# Varying a nanobody against a Paenibacillus heme-degrading domain-containing protein

The target is a heme-degrading domain-containing protein from Paenibacillus.

Target sequence: MKDDQMLLDSLLQEEEDLQFSQFTHNTAVLIGMKIVEKALKDNSPMVISIQKNGQQLFYSKLDGATMDNDLWIKRKNKVVEHFNHSSYYMNVLFKTTQTTIESYFLDRKDFGVEPGAFPIIVKDVGIIGTITVSGVPGEGEDHKIITAVLKEMLQ

Starting nanobody, numbered sequentially along the chain: QVQLQESGGGLVQAGGSLRLSCAASGRTKFIKLMGWFRQAPGTEREFVAAISRSDGSTYYADSVKGRFTISIDKAKNTVYLQMNSLKPEDTAVYYCAASHHDFYENLFVYWGQGTQVTVSS

The predicted pose of the binder on its target:
């Protein structure tokens, strides 16, 4: 409970801290390349997708990734698009408040409330897209690989 | 960490009034909604009232409308529950609660330890 409360606060702080002054197609490619590089160094399975305004700007699959990971990309994206927060934040929030996706009259087949999708936030504009990862082993690691790269680029 | 501290509970005669206070401290930056729940022995915790820190909108359970008023002092991060025309049925432990969202009533994350209100006949 108290650990979850601290995590919720830190995940909101990440969304406030990791915002862009501008986000171009080349920005997406650079982020994607850096995330792929980290996963390759760790010999990690992974699928990554970066979308801006409904356009897919980066998509890559590493060894060990499956078709199930492609489905998870879509399901995590819909969480960010609907709730306007990272899917990690929403995962912890739903656990802490004992809320389910069905209580919003949404189908869990379409909405996967699990870590690994992060909103692309442009200052004074809002959310314009998503950076989404699936298949990295470990609790929250799909999310952490994204935010690690964003911290390197923005801080 | 957000900490919620209630005060103002006590014993009161039916028809009387009490004012509960709840002070929020710590990392309150993301708190958008504060409110009150209550729980009588052997029952589920029930919603009483809430107020948005962003626009001042108030929400009340039907059982307390017209008798209870919620308000907020944003400068002190303190919410108040003015309880008038109290009835024995209002006897309960009253819990302060807070949420990061002001549009979802069931998303309260932070809870106080509670304050006892006892209304005698």
């Amino acid at each position: 409970m108290k650990d979850d409360q601290m995590l919720l606060d830190s995940l909101l702080q990440e969304e406030e801290d990791l915002q862009f002054s501008q986000f171009t197609h080349n920005t997406a490619v650079l982020i994607g390349m850096k995330i792929v590089e980290k996963a390759l160094k760790d010999n990690s399975p992974m699928v990554i997708s970066i979308q801006k305004n409904g356009q897919q700007l980066f998509y890559s699959k590493l060894d060990g990734a499956t078709m199930d990971n492609d489905l998870w990309i879509k399901r995590k994206n819909k969480v960010v698009e609907h709730f306007n927060h990272s899917s990690y934040y929403m995962n912890v929030l739903f656990k802490t408040t004992q809320t389910t996706i069905e209580s919003y009259f949404l189908d869990r087949k379409d909405f996967g409330v699990e870590p690994g999708a992060f909103p692309i936030i442009v200052k004074d504009v809002g959310i314009i897209g998503t950076i989404t990862v699936s298949g990295v082993p470990g609790e929250g690691e799909d999310h952490k690989i994204i935010t690690a790269v964003l911290k390197e680029m923005l801080q | 960490q957000v900490q919620l501290q209630e005060s103002g509970g006590g014993l009161v005669q039916a028809g009387g009034s009490l004012r509960l206070s709840c002070a929020a401290s710590g990392r309150t930056k993301f708190i958008k909604l504060m409110g009150w729940f209550r729980q009588a022995p052997g029952t589920e915790r029930e919603f009483v009232a809430a107020i948005s820190r962003s626009d001042g909108s108030t929400y009340y359970a039907d059982s307390v409308k017209g008798r209870f008023t919620i308000s907020i002092d944003k400068a002190k991060n303190t919410v108040y529950l003015q309880m008038n025309s109290l009835k024995p049925e209002d006897t309960a432990v009253y819990y302060c609660a807070a949420s990061h969202h002001d549009f979802y009533e069931n998303l309260f994350v932070y809870w106080g330890q509670g304050t006892q209100v006892t209304v005698s006949s």

Every structure and binding effect described here is computed, and none has been measured.

## CDR3 and CDR1 along the target's helices

The first variant is L107A, and its predicted affinity is lower than that of the starting design. Binder L107, in CDR3, lies against target L93, T97 and T99. With alanine there, the model cannot place the nanobody with confidence. Leucine suits a surface made of another leucine and threonine methyl groups, and alanine is probably too short to cover it. The starting design remains the best design so far.

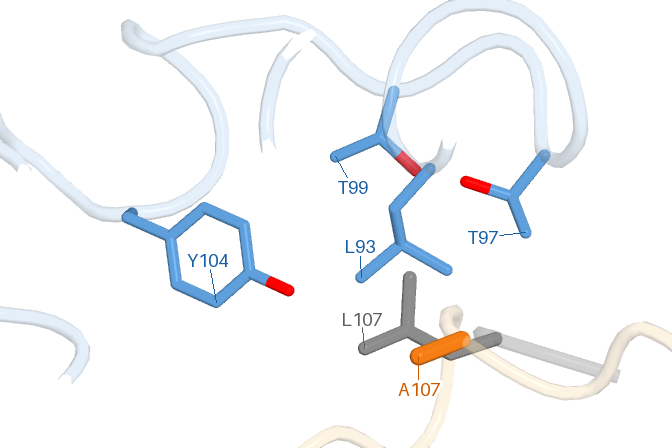
L107A is shown with target L93, T97, T99 and Y104, with the old side chain in gray, the new one in orange and target residues in blue. In every panel, a dashed line is a polar contact in that particular model; only those that persist from model to model count as bonds in the text.

Next comes K29R+Y110I, which also ranks lower and is dropped. Binder K29, in CDR1, forms a salt bridge with target E16, while binder Y110, at the end of CDR3, rests against target Q5. Arginine keeps the charge but changes its shape, and isoleucine replaces a flat ring with a branched chain. The variant has no reliable binding geometry, and either substitution could be responsible.

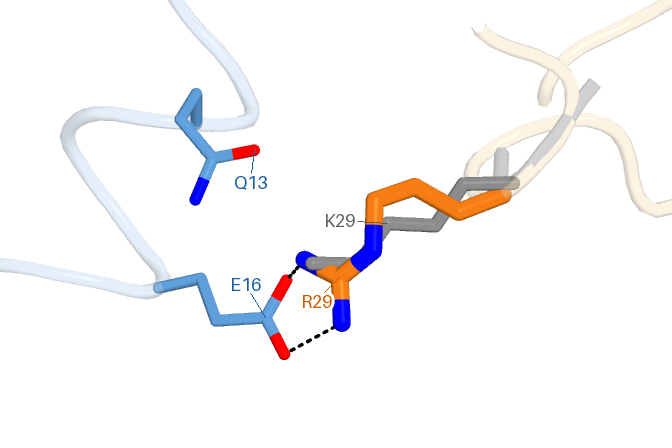
K29R is shown beside target Q13 and E16.

F30E+Y110S is less likely to bind, by the model, and is set aside. Binder F30 lies across D9, L12 and Q13 on the target's N-terminal helix. Glutamate would bring a negative charge close to target D9 and cover L12 poorly, while serine removes the ring beside target Q5. The variant's placement is too uncertain to show which matters more.

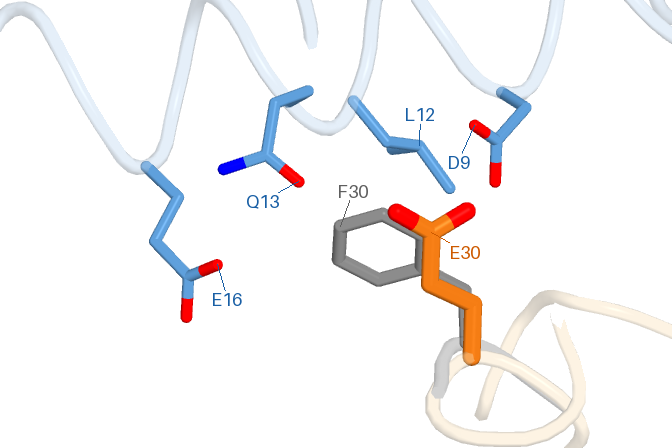
F30E, laid onto the earlier design's pose, is shown with target D9, L12, Q13 and E16.

K29S on its own is expected to hurt, so the lysine stays. Serine is short and uncharged and cannot reproduce the salt bridge to target E16, and the model no longer settles on a convincing complex. Because nothing else is substituted, this suggests that the lysine's reach and charge help hold CDR1 against the helix.

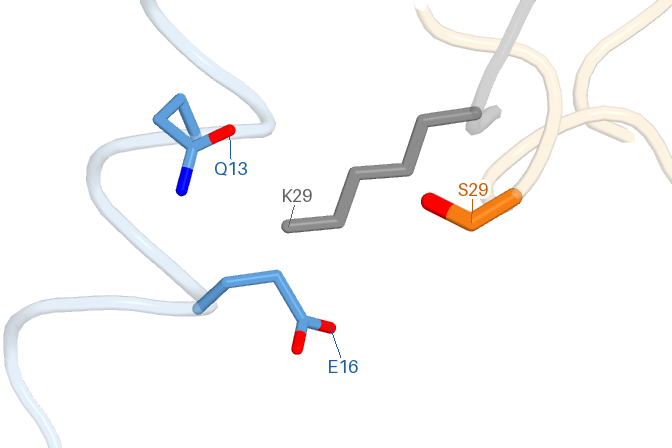
K29S is shown near target Q13 and E16.

## CDR3 beside target Y104 and Q5

With Y104E+N106Y, predicted affinity is about the same, and the starting design is retained. Both chains have a tyrosine numbered 104, and in the starting design the two touch. Binder N106 only grazes target T97 and T99. In the variant, neither E104 nor Y106 keeps a consistent hold on the target. Losing the tyrosine pairing at no clear cost suggests that it contributes little, although the second substitution could be compensating.

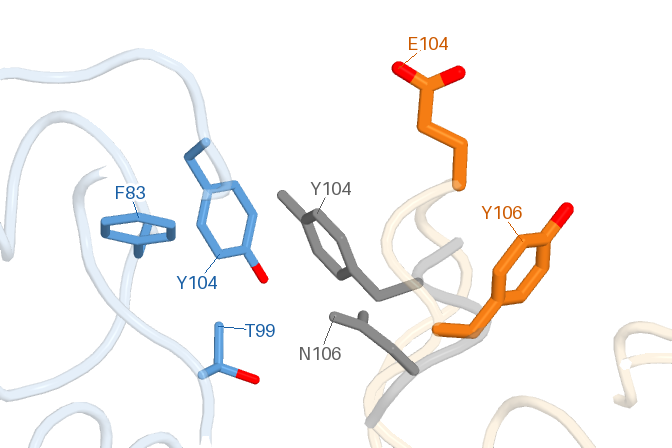
Y104E and N106Y are shown with target F83, T99 and Y104.

L107F+Y110S ranks lower and is not kept. Phenylalanine preserves the hydrophobic character of binder position 107, but presents a wider, stiffer side chain to target L93, T97 and T99. Serine again takes away the ring next to target Q5. No dependable arrangement of the chains emerges, so this pair cannot tell us whether phenylalanine alone would be tolerated.

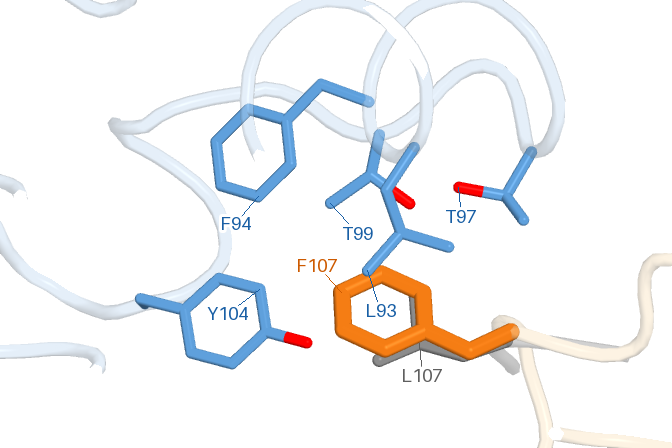
L107F is shown among target L93, F94, T97, T99 and Y104.

Predicted affinity is also lower for Y104R+L107R, which is discarded. The binder trades both the tyrosine touching target Y104 and the leucine covering target L93, T97 and T99 for long, positive side chains. None of those target residues offers an opposite charge, so burying arginine there is plausibly costly. This is an inference from chemistry, since the modelled complex is unreliable.

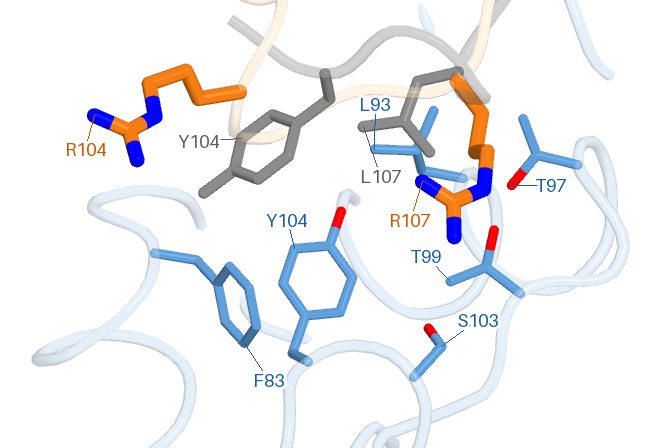
Y104R and L107R are shown with target F83, L93, T97, T99, S103 and Y104.

The single substitution Y110K is expected to hurt and is left behind. Binder Y110 offers target Q5 a broad ring to lie against, and with a flexible, charged lysine in its place the nanobody's position becomes doubtful. The tyrosine seems to matter more than its modest contact implies, perhaps because it also supports the base of CDR3.

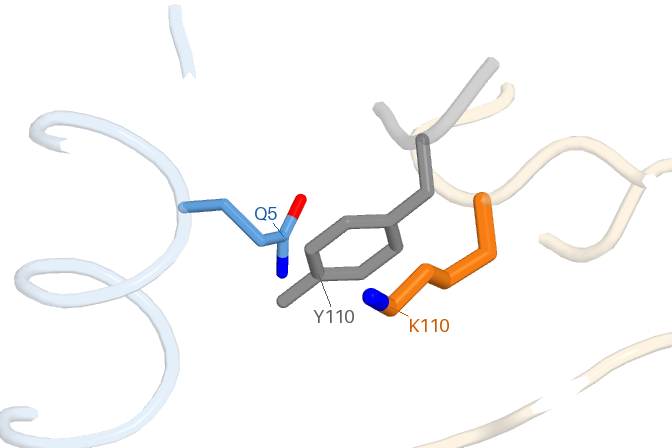
Y110K is shown next to target Q5.

## CDR1 on the N-terminal helix, and binder position 104

By the model, R27P+F30G is less likely to bind, and it goes no further. Binder R27 lies against target D9, forms a salt bridge with it and hydrogen-bonds to target Q13. Proline can make neither polar interaction, and glycine removes the ring that covers target D9, L12 and Q13. Both also alter the backbone's flexibility. The model finds no trustworthy fit, which could reflect lost contacts, a reshaped loop or both.

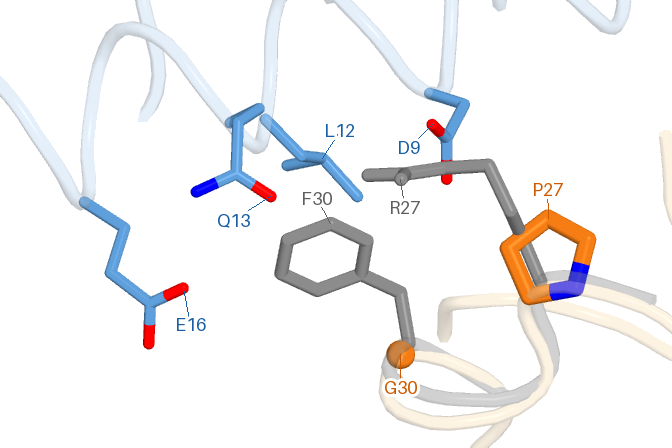
R27P and F30G, laid onto the earlier design's pose, are shown with target D9, L12, Q13 and E16.

K29G+Y104I ranks below the starting design, which is still the best design so far. Glycine removes the binder's salt bridge to target E16, and isoleucine replaces the ring that meets target Y104. The resulting complex is poorly defined. Since K29S alone ranks lower, losing the lysine may be explanation enough, and the effect of isoleucine remains open.

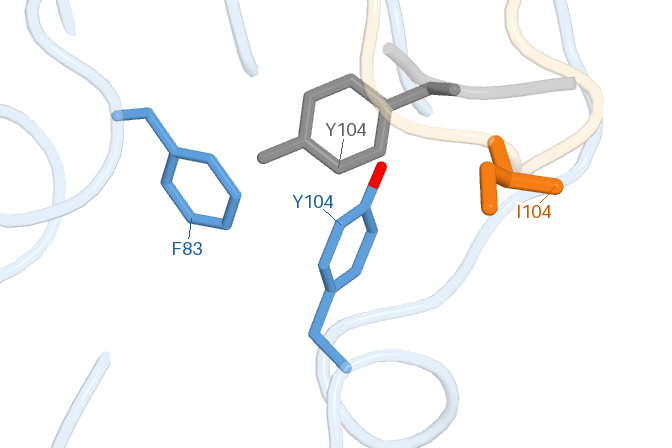
Y104I is shown with target F83 and Y104.

## The middle and base of CDR3

For F103W, predicted affinity is much higher. Binder F103 has no persistent contact with the target, whereas W103 reaches target F83, H85 and Y104. Tryptophan's larger, two-ring side chain appears to span a gap to this aromatic cluster that phenylalanine leaves open. Binder Q1, in the framework, loses its contact with target M6, but the gain can be assigned to this one substitution. The variant becomes the best design so far.

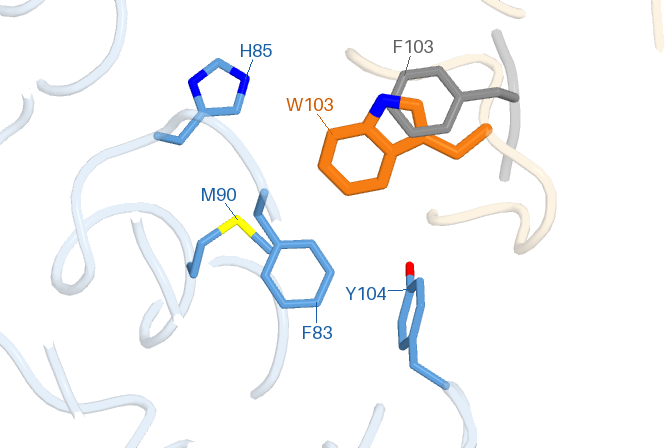
F103W is shown with target F83, H85, M90 and Y104.

Adding E105L+V109I to that design is expected to help. Binder E105 touches target Y104 in the tryptophan design, while L105 has no lasting target contact. Binder V109 makes a backbone hydrogen bond to target Q5 and lies against Q5 and L8. Isoleucine keeps the hydrogen bond, and now lies against target L8 and T96. Binder K29 also gains a hydrogen bond to target Q13.

Isoleucine's extra carbon may fill the space between the target's helices better, but removing the glutamate's charge could also contribute. Both substitutions are carried forward.

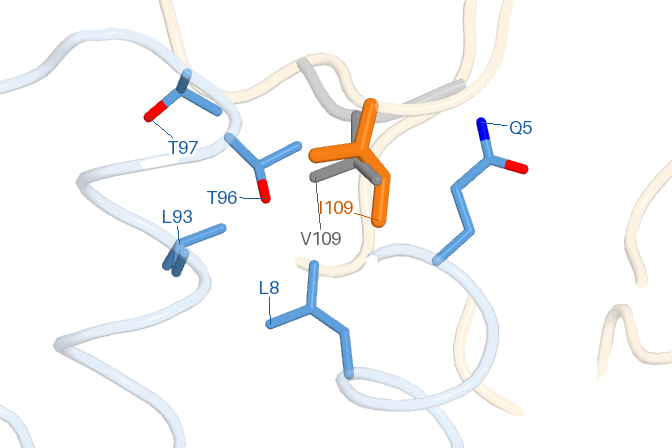
V109I is shown with target Q5, L8, L93, T96 and T97.

Y104R+L107Y ranks lower than this new best design so far and is not adopted. Binder R104 keeps the tyrosine's contact with target Y104 and adds hydrogen bonding to target S103, including its backbone. Binder L107 touches only target T97 at this stage, whereas Y107 reaches L93, T97 and T99 and hydrogen-bonds to target Y104.

These richer contacts do not explain the outcome. Strain, or the cost of stripping water from polar groups, might offset them. Extra contacts do not guarantee higher predicted affinity.

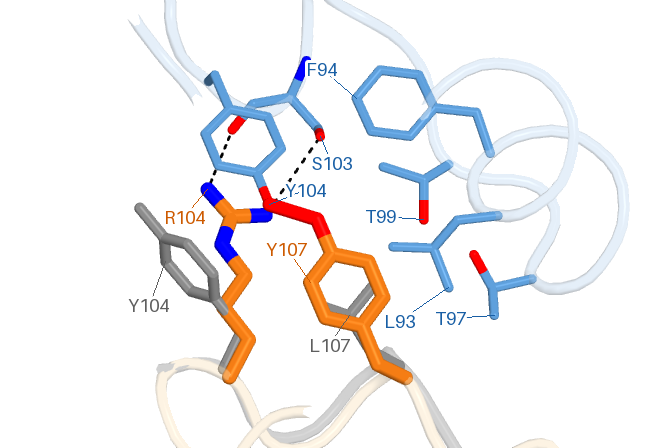
Y104R and L107Y are shown with target L93, F94, T97, T99, S103 and Y104.

Y110S, now made alone, gives much lower predicted affinity, so the tyrosine is retained. Serine hydrogen-bonds to target Q5 where the ring used to lie against it. Elsewhere in the binder, V2 gains a backbone hydrogen bond to target Q5, and H100 gains a hydrogen bond to target D9. However, binder R27 loses its salt bridge with target D9, and binder I109 loses its backbone hydrogen bond to target Q5.

The ring therefore seems to keep neighboring interactions aligned. That reading fits the lower ranking of every variant with isoleucine, lysine or serine at this position.

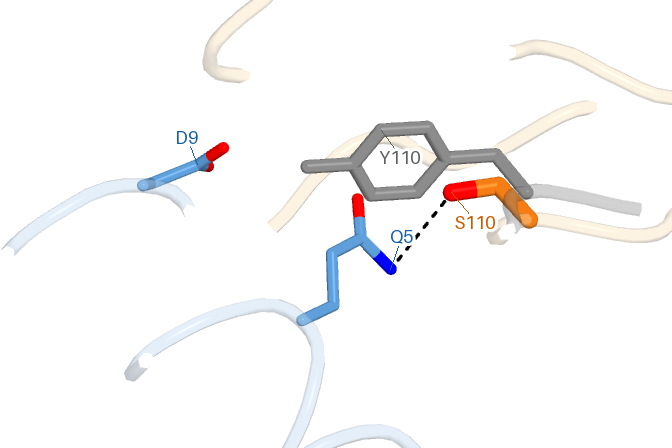
Y110S is shown with target Q5 and D9.

Y104S+N106R is more likely to bind, by the model, than the best design so far. Binder S104 hydrogen-bonds to target Y104, replacing the contact between the tyrosines. Binder R106 reaches the backbone of target S103 with a hydrogen bond, where asparagine only brushed target T97 and T99. Binder W103 also regains its contact with target Y104, which had lapsed in the preceding best design.

The small serine may leave room for the tryptophan while arginine secures the edge of the site, though their contributions cannot be separated. Both substitutions are kept.

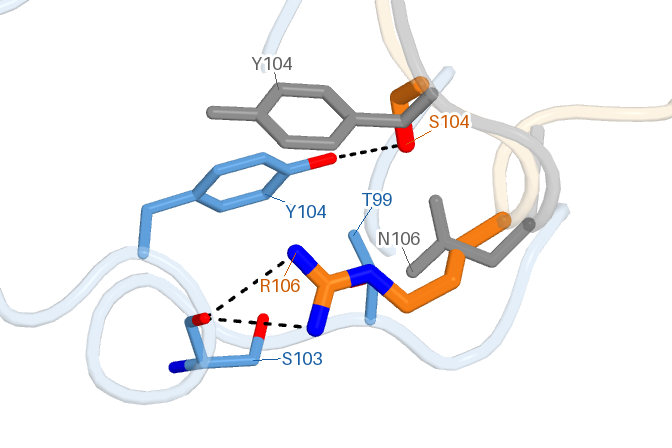
Y104S and N106R are shown with target T99, S103 and Y104.

## The whole interface

The best design overall carries F103W+Y104S+E105L+N106R+V109I. It ranks far higher than the starting design, and the model is confident in its interface.

Final sequence: QVQLQESGGGLVQAGGSLRLSCAASGRTKFIKLMGWFRQAPGTEREFVAAISRSDGSTYYADSVKGRFTISIDKAKNTVYLQMNSLKPEDTAVYYCAASHHDWSLRLFIYWGQGTQVTVSS

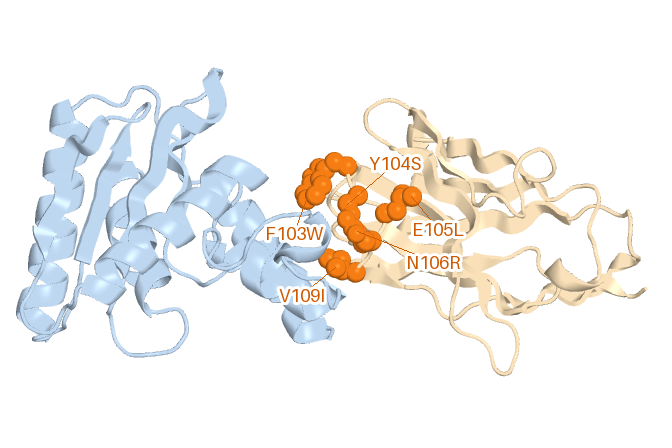
The final complex is shown with the target in pale blue, the binder in pale orange and the side chains that differ from the start as orange spheres.

Along the target's N-terminal helix, the predictions favor keeping CDR1 intact. Binder R27 and K29 supply positive charges for target D9 and E16, and both hydrogen-bond to Q13, while the ring of binder F30 covers target L12 and its neighbors. K29 has the most direct support, since R27 and F30 are only substituted in pairs. In CDR3, binder H100 lies against target L8 and L12, binder H101 lies against target H85 and Y89, and both hydrogen-bond to Y89. Neither histidine is varied, so their importance is untested.

Elsewhere in CDR3, the predictions favor tryptophan at binder position 103 against target F83 and Y104, leucine at 107 against target L93 and T97, and tyrosine at 110 against target Q5. They also favor two pairs: isoleucine at 109, facing target L8 and T96, with leucine at 105; and a small polar serine at 104 with a long arginine at 106, hydrogen-bonding to target Y104 and S103 respectively.

They disfavor shortening binder K29 or L107 and removing the ring of binder Y110, even in exchange for new hydrogen bonds. Variants with arginine or an aromatic residue at binder position 107 also rank lower, though each carries a second substitution that may share the blame.